# Redesigning a minibinder against an archaeal nuclease-domain protein

Our target was an archaeal Phage-Barnase-EndoU-ColicinE5/D-RelE like nuclease 3 domain-containing protein.

Target sequence: MDVIIFEVNDKTGRKIRLTKRAWTHIREEHPEIVDPEEIAKVLKMPNKILSSDRDDSVGWYFLYKKERKEYLKVSAKYLNGEGFIITAHHTTKLQ

Starting binder: MVTVKLRPDVETNKTFAFVYDDGREISVAVFPLDMPPEAILREAKRLGEELVERLKREARLNQ

Computed backbone of the complex, before any changes:
């Protein structure tokens, strides 16, 4: 079931993958996100990377999208030097 | 209103809790797969409500 849509090195060199299961969630919940390459760009060139306050193995990557006046936020779970995308959505908040 | 959707993921042995405010996804939290769903829902909702309250306080202070 878990086909890999892409796998990229993020800005810090960590290998992060987008699976079909995660992509399906993103497409269902955020239909304006149509091109997985836009998610890959956030991982490679984020304006900011934060960790979840409650769980530092969950990372958040933010890239500002001028056309929307919002950030595209990508949430990833880290696994021993690698990681996978959980979800992505637009937000005006760096949180 | 904060709502939570759960997605168990056997391959990673985790349950993802997607947190929404007024239908917009605002966060995700990760829990062990073997944690009971009712407990996950309670904790994820609590975390989401804390986040929404913090964002409201920050907005007031920045006005």
């Amino acid at each position: 079931m878990d086909v890999i849509i892409f796998e990229v090195n993020d800005k810090t060199g960590r290998k992060i993958r987008l699976t079909k299961r995660a992509w399906t969630h993103i497409r269902e919940e955020h239909p304006e996100i149509v091109d997985p390459e836009e998610i890959a760009k956030v991982l490679k060139m984020p304006n900011k990377i934060l960790s979840s306050d409650r769980d530092d193995s969950v990372g958040w990557y933010f890239l500002y999208k001028k056309e929307r006046k919002e950030y595209l936020k990508v949430s990833a779970k880290y696994l021993n030097g690698e990681g996978f995308i959980i979800t992505a959505h637009h937000t005006t908040k760096l949180q | 209103m904060v709502t939570v959707k759960l997605r168990p993921d056997v391959e990673t042995n985790k349950t993802f809790a997607f947190v929404y405010d007024d239908g917009r996804e605002i966060s995700v939290a990760v829990f062990p797969l073997d944690m009971p769903p009712e407990a996950i829902l309670r904790e994820a909702k609590r975390l989401g409500e804390e986040l929404v309250e913090r964002l409201k306080r920050e907005a007031r202070l920045n006005q």

Every structure and outcome here was computed, and none was measured in an experiment.

## D9→Q, F16→Y and L51→F

We began with binder D9, salt-bridged to target R21, binder F16, resting on target F84 and I86, and binder L51, grazing target Q95. The prediction for these changes was unfavorable. The candidate had no reliable pose, so no single change could be blamed.

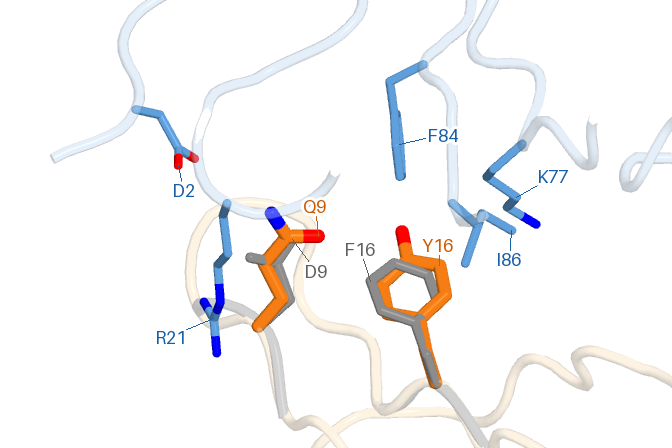
F16→Y and D9→Q overlaid on the earlier pose near target R21, F84 and I86, with old side chains gray, new ones orange and target residues blue. Only one of the repeated predictions is pictured each time, with dashes for its possible hydrogen bonds; a bond that most other predictions lack is treated as absent in the text.

## P8→E, T12→N and R54→F

Binder P8 had no steady partner, T12 touched target F84, and the binder's R54 bonded to target D53 and Q95. This variant was predicted to bind more weakly than the working design. Its placement was uncertain, leaving the cause open.

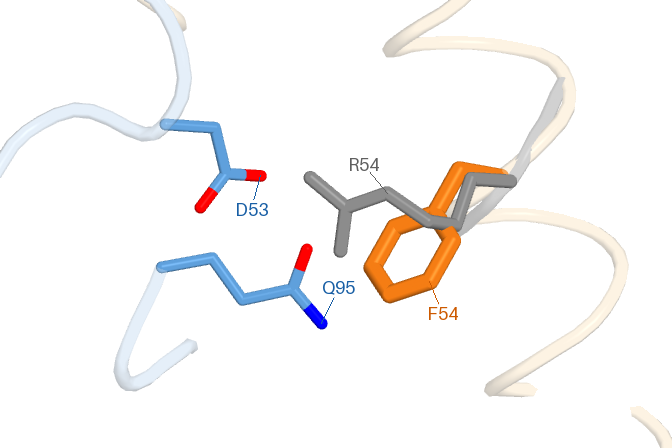
R54→F overlaid on the earlier pose near target D53 and Q95.

## K14→E, R54→L and E58→F

Binder K14 sat near the like-charged target K77. Binder R54 paired with target D53 and, like binder E58, hydrogen-bonded to target Q95. With these changes, predicted binding dropped. No dependable pose showed whether reversing the charge had helped locally.

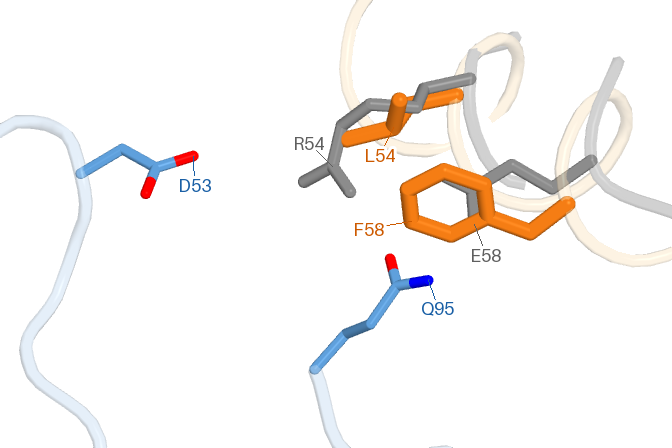
R54→L and E58→F overlaid on the earlier pose near target D53 and Q95.

## R7→E, K14→Y and A39→S

On the binder's strands, R7 lay against target H25 and K14 near target K77, while helical A39 made no steady contact. In predicted binding, this was a large improvement, and it became the working design.

E7 formed a salt bridge with target R21, which binder D9 and F16 now also pressed against, and Y14 covered target K77 and F84. Removing positive charges beside a basic surface probably helped, though no change was isolated.

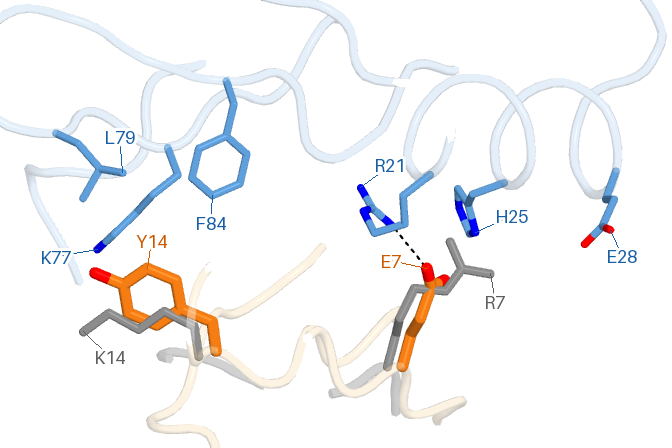
R7→E and K14→Y near target R21, H25, K77 and F84.

## A29→Y and L55→W

Binder A29, on the third strand, scarcely reached the target's R54, and helical L55 now leaned on target K93. As modeled, the changes enhanced binding, and both were kept. Y29 lay against target R54, while W55 contacted target K93 and hydrogen-bonded to Q95. The larger rings plausibly filled unused space.

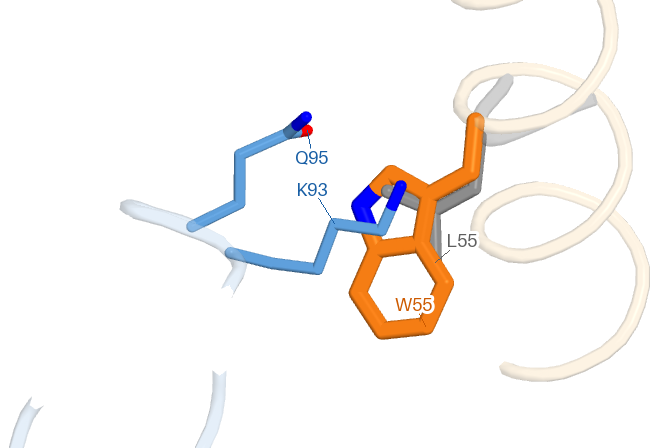
L55→W beside target K93 and Q95.

## E50→G, R54→M and K56→R

Of these binder helix residues, only R54 had a steady contact, a hydrogen bond to target Q95. The prediction was essentially no effect, and the working design stayed. M54 settled against target Q95 as binder W55 lost its packing there, perhaps an even trade.

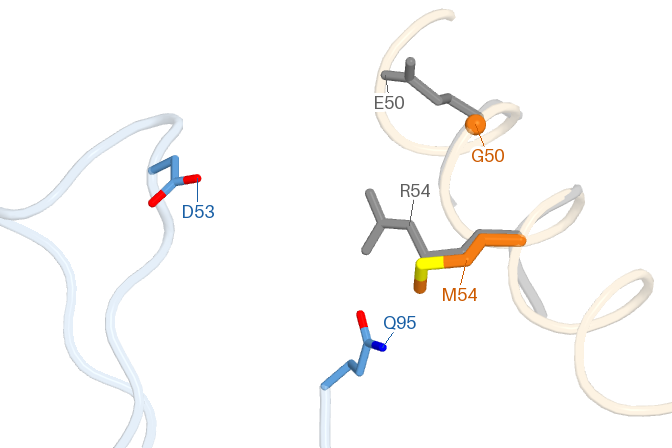
R54→M and E50→G with target D53 and Q95.

## E7→F, Y14→V and V28→L

Binder E7 paired with target R21, Y14 covered target K77 and F84, and V28 sat on target I86 and T87. This candidate was a far weaker predicted binder. It lacked a credible pose, possibly from losing both the acid and the tyrosine ring.

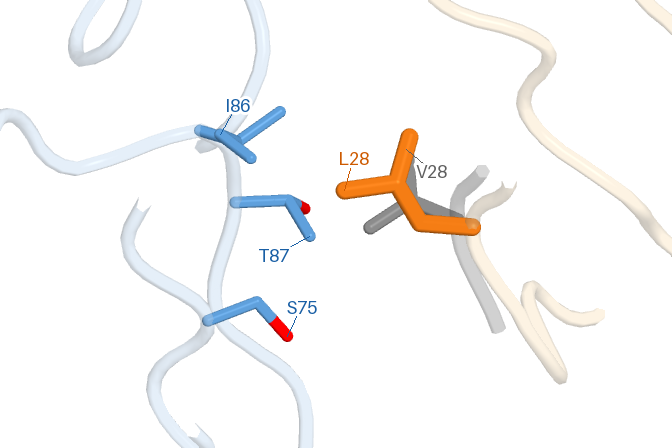
V28→L near target S75, I86 and T87.

## E7→I, V28→I and E58→F

Binder E7 again started from target R21, V28 from target I86 and T87, and E58 from a hydrogen bond to target Q95. Predicted binding fell sharply. Without a trustworthy pose, loss of the salt bridge could not be separated from possible crowding by isoleucine.

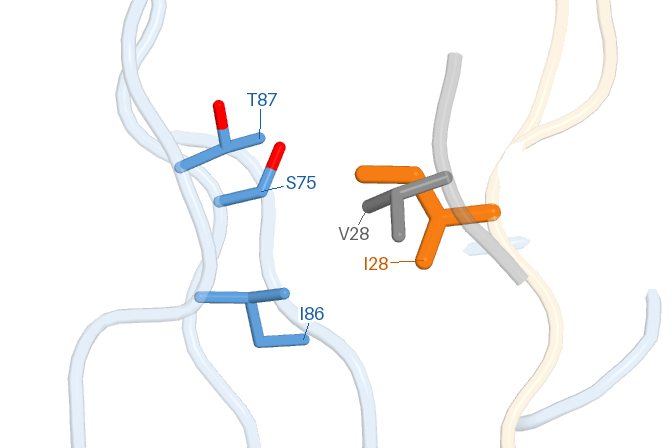
V28→I near target S75, I86 and T87.

## E43→M, R54→Y and W55→F

Binder E43 formed a salt bridge with target R54. The binder's own R54 and W55 hydrogen-bonded to target Q95, with W55 also touching K93. For predicted binding, this was a large step backward. No clear pose emerged, but stripping several polar contacts from the helix may have been costly.

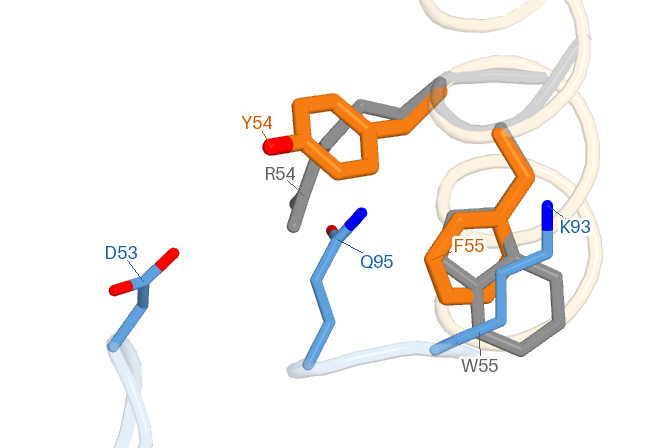
R54→Y and W55→F overlaid on the earlier pose near target D53, K93 and Q95.

## E7→D, F18→Y and L51→M

Binder E7 held target R21, F18 nestled among target H25, I86 and T87, and L51 touched target Q95. In the model, these changes severely impaired binding and left the placement unresolved. Perhaps the shorter acid reached poorly, or the added hydroxyl did not fit.

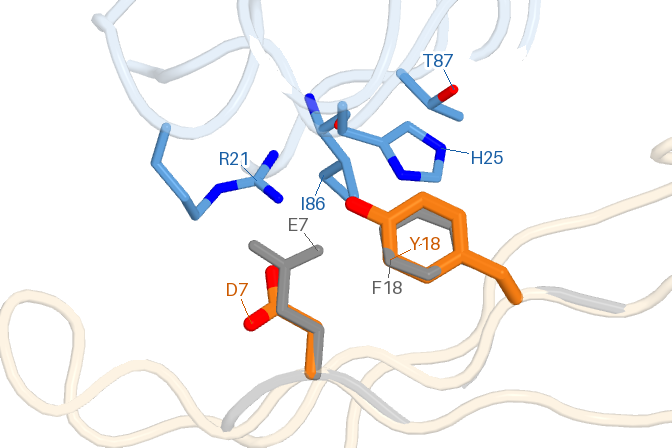
F18→Y and E7→D overlaid on the earlier pose near target R21, H25, I86 and T87.

## S27→D, K45→E and R54→M

Binder S27 skimmed target W60 and H89, K45 had no steady partner, and binder R54 hydrogen-bonded to target Q95. The prediction was favorable, and all three changes went forward.

D27 only brushed target W60, K73 and H89, M54 grazed target Q95, and binder W55 lost its packing there. These contacts did not explain the gain, although a more negative binder might have suited the nearby basic residues.

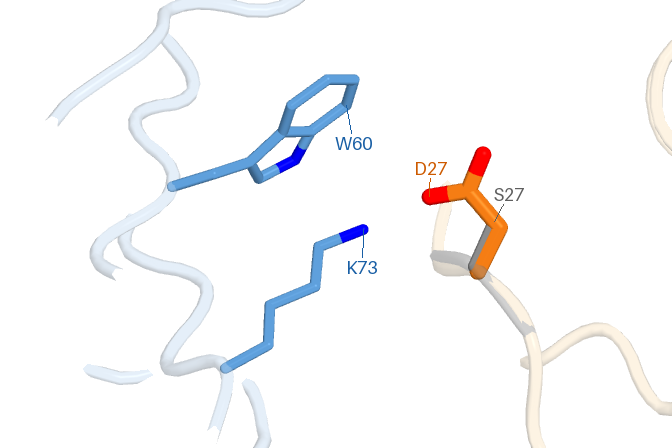
S27→D near target W60 and K73.

## Y14→K, M54→R and W55→L

Binder Y14 rested on target K77 and F84, M54 hardly met target Q95, and W55 engaged target K93 and Q95. This variant was predicted to be much weaker than the working design.

Binder K14 and D27 gained salt bridges to target D55 and K73, respectively, and binder R54 lay against Q95. Losing the ring on target F84 and the tryptophan's contacts apparently outweighed those additions.

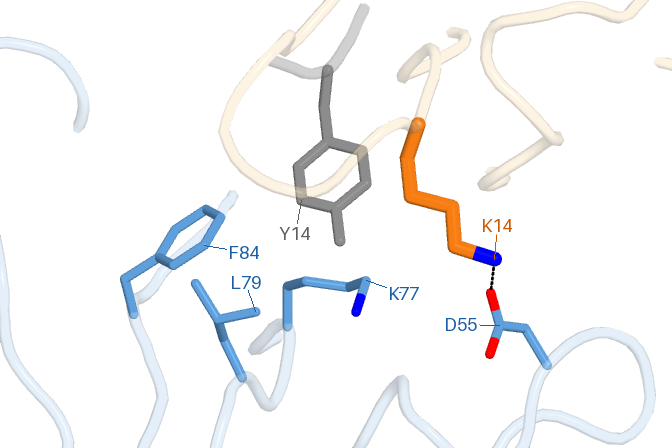
Y14→K among target D55, K77, L79 and F84.

## E11→Y, L47→D and W55→N

Binder loop residue E11 touched target M1, helical L47 leaned on target R54, and W55 engaged target K93 and Q95. Predicted binding rose, and this candidate became the working design.

Y11 spanned target M1 and D2, D47 formed a salt bridge with target R54, and N55 preserved both tryptophan contacts. The added contacts probably helped, and hydrogen bonding seemed to matter more than bulk at binder position 55.

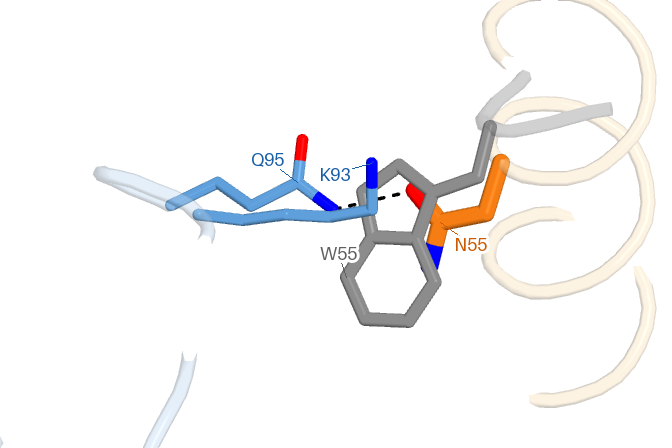
W55→N beside target K93 and Q95.

## E7→L, F16→S and F31→Y

Binder E7 paired with target R21, F16 covered target R21, F84 and I86, and F31 brushed target R54. In computed binding, this was a major setback.

Y31 gained a hydrogen bond to target R54, but L7 touched target R21 without a charge to offer, and S16 scarcely reached target I86. The missing salt bridge and hydrophobic cover were the likely costs.

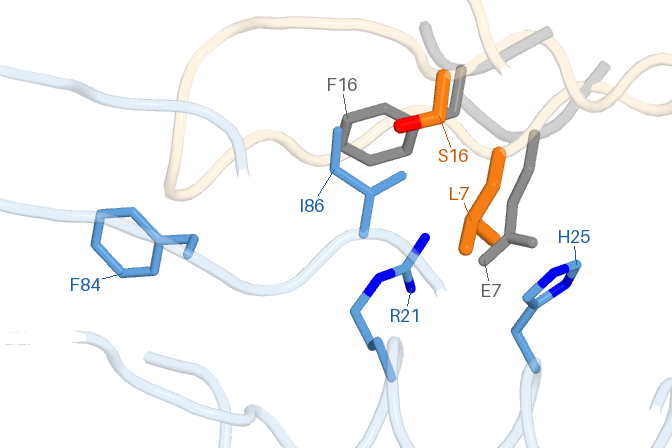
F16→S and E7→L near target R21, H25, F84 and I86.

## R24→A, Y29→N and M54→G

Binder R24 formed a salt bridge with target E70, Y29 lay on target R54, and M54 grazed target Q95. The modeled changes left binding about the same and were not kept.

A24 and G54 made no steady contacts, N29 still touched target R54, and binder L51 now met target Q95. The lost salt bridge therefore seemed dispensable, or was compensated for.

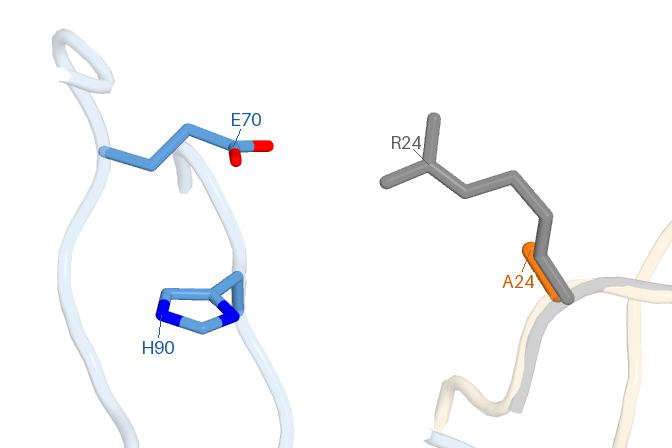
R24→A near target E70 and H90.

## E7→R, Y11→F and Y14→H

Binder E7 held target R21, Y11 spanned target M1 and D2, and Y14 covered target K77 and F84. The prediction was strongly unfavorable.

F11 kept its partners and added target R21, but R7 shifted to target H25, H14 missed target F84, and binder D9 and F16 lost their packing on R21. That suggested again that the glutamate, the tyrosine at 14, or both mattered.

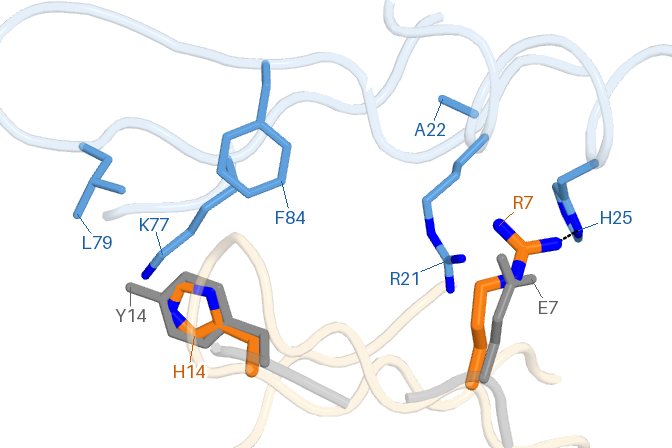
E7→R and Y14→H near target R21, H25, K77 and F84.

## F18→R, E25→W and F31→D

Binder F18 sat among target H25, I86 and T87, and F31 skimmed target R54. Binder E25 hydrogen-bonded to target H25, H30 and T87, with a backbone bond to H89. This candidate was a far weaker binder in the prediction, with no convincing pose. A charge at the phenylalanine's site and a bulky ring among those hydrogen bonds were both plausible causes.

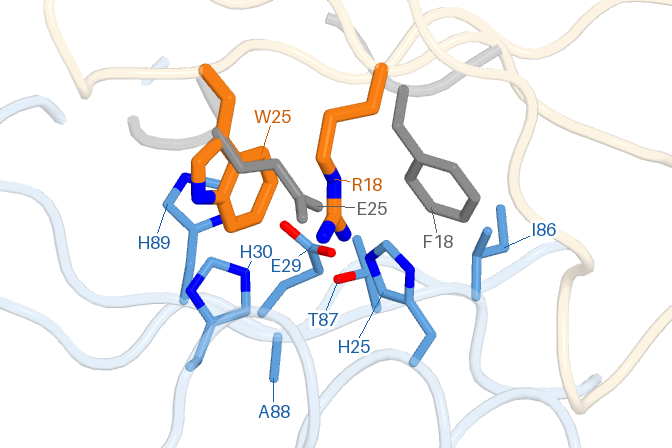
E25→W and F18→R overlaid on the earlier pose near target H25, H30, I86, T87 and H89.

## Y20→W and E25→D

Binder Y20 hydrogen-bonded to target E29, and binder E25 to target H25, H30, T87 and H89. With these changes, predicted binding dropped. Neither new residue held a steady contact. Aspartate may have been too short for the network, and tryptophan lacked the tyrosine's hydroxyl.

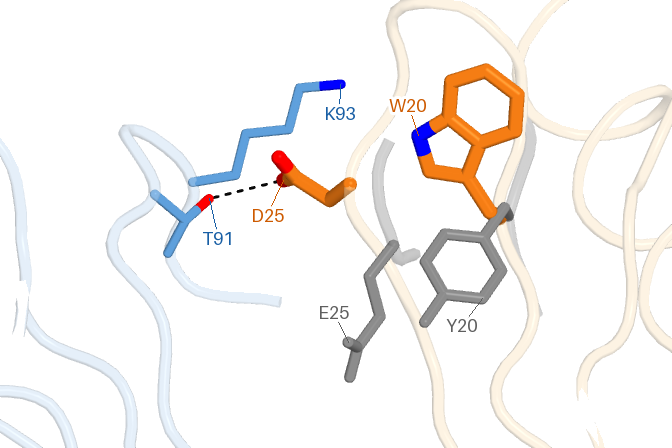
E25→D and Y20→W, with the old binder overlaid on the new pose and target T91 and K93 drawn.

## The resulting design and its interface

The best design carried R7→E, E11→Y, K14→Y, S27→D, A29→Y, A39→S, K45→E, L47→D, R54→M and L55→N, and was predicted to bind far better than the start.

Final binder: MVTVKLEPDVYTNYTFAFVYDDGREIDVYVFPLDMPPESILREAERDGEELVEMNKREARLNQ

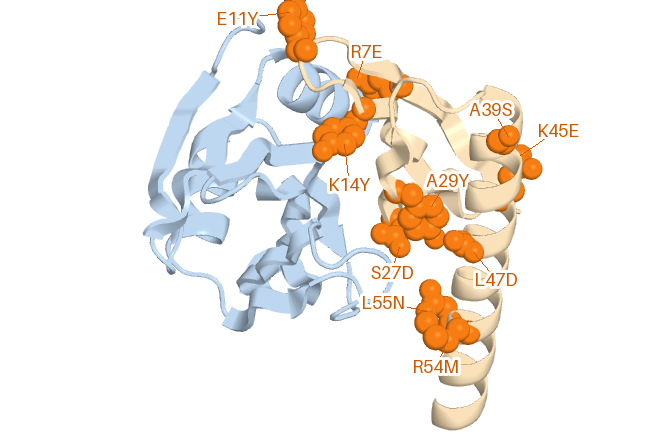
The final complex, with the target pale blue, the binder pale orange and side chains that differ from the start as orange spheres.

So what did this target want? Because changes always came in groups, each preference remained an inference. On the binder's strands, the predictions favored aromatic Y14, F16 and F18, with compact V28, over target F84, I86 and T87. They also favored binder E25 among the target's histidines and binder Y20 beside target E29.

Around that center, they favored acids facing arginines: binder E7 at target R21, and binder E43 and D47 at target R54. Binder position 11 suited a ring near target M1, and position 55 a hydrogen-bonding side chain for target Q95. Binder positions 24 and 54 looked more forgiving.

The predictions argued against positive charges at binder positions 7 and 14, and against giving up the central rings. Even conservative changes, glutamate to aspartate at 7 or 25 and phenylalanine to tyrosine at 16 or 18, appeared only in candidates predicted to bind more weakly.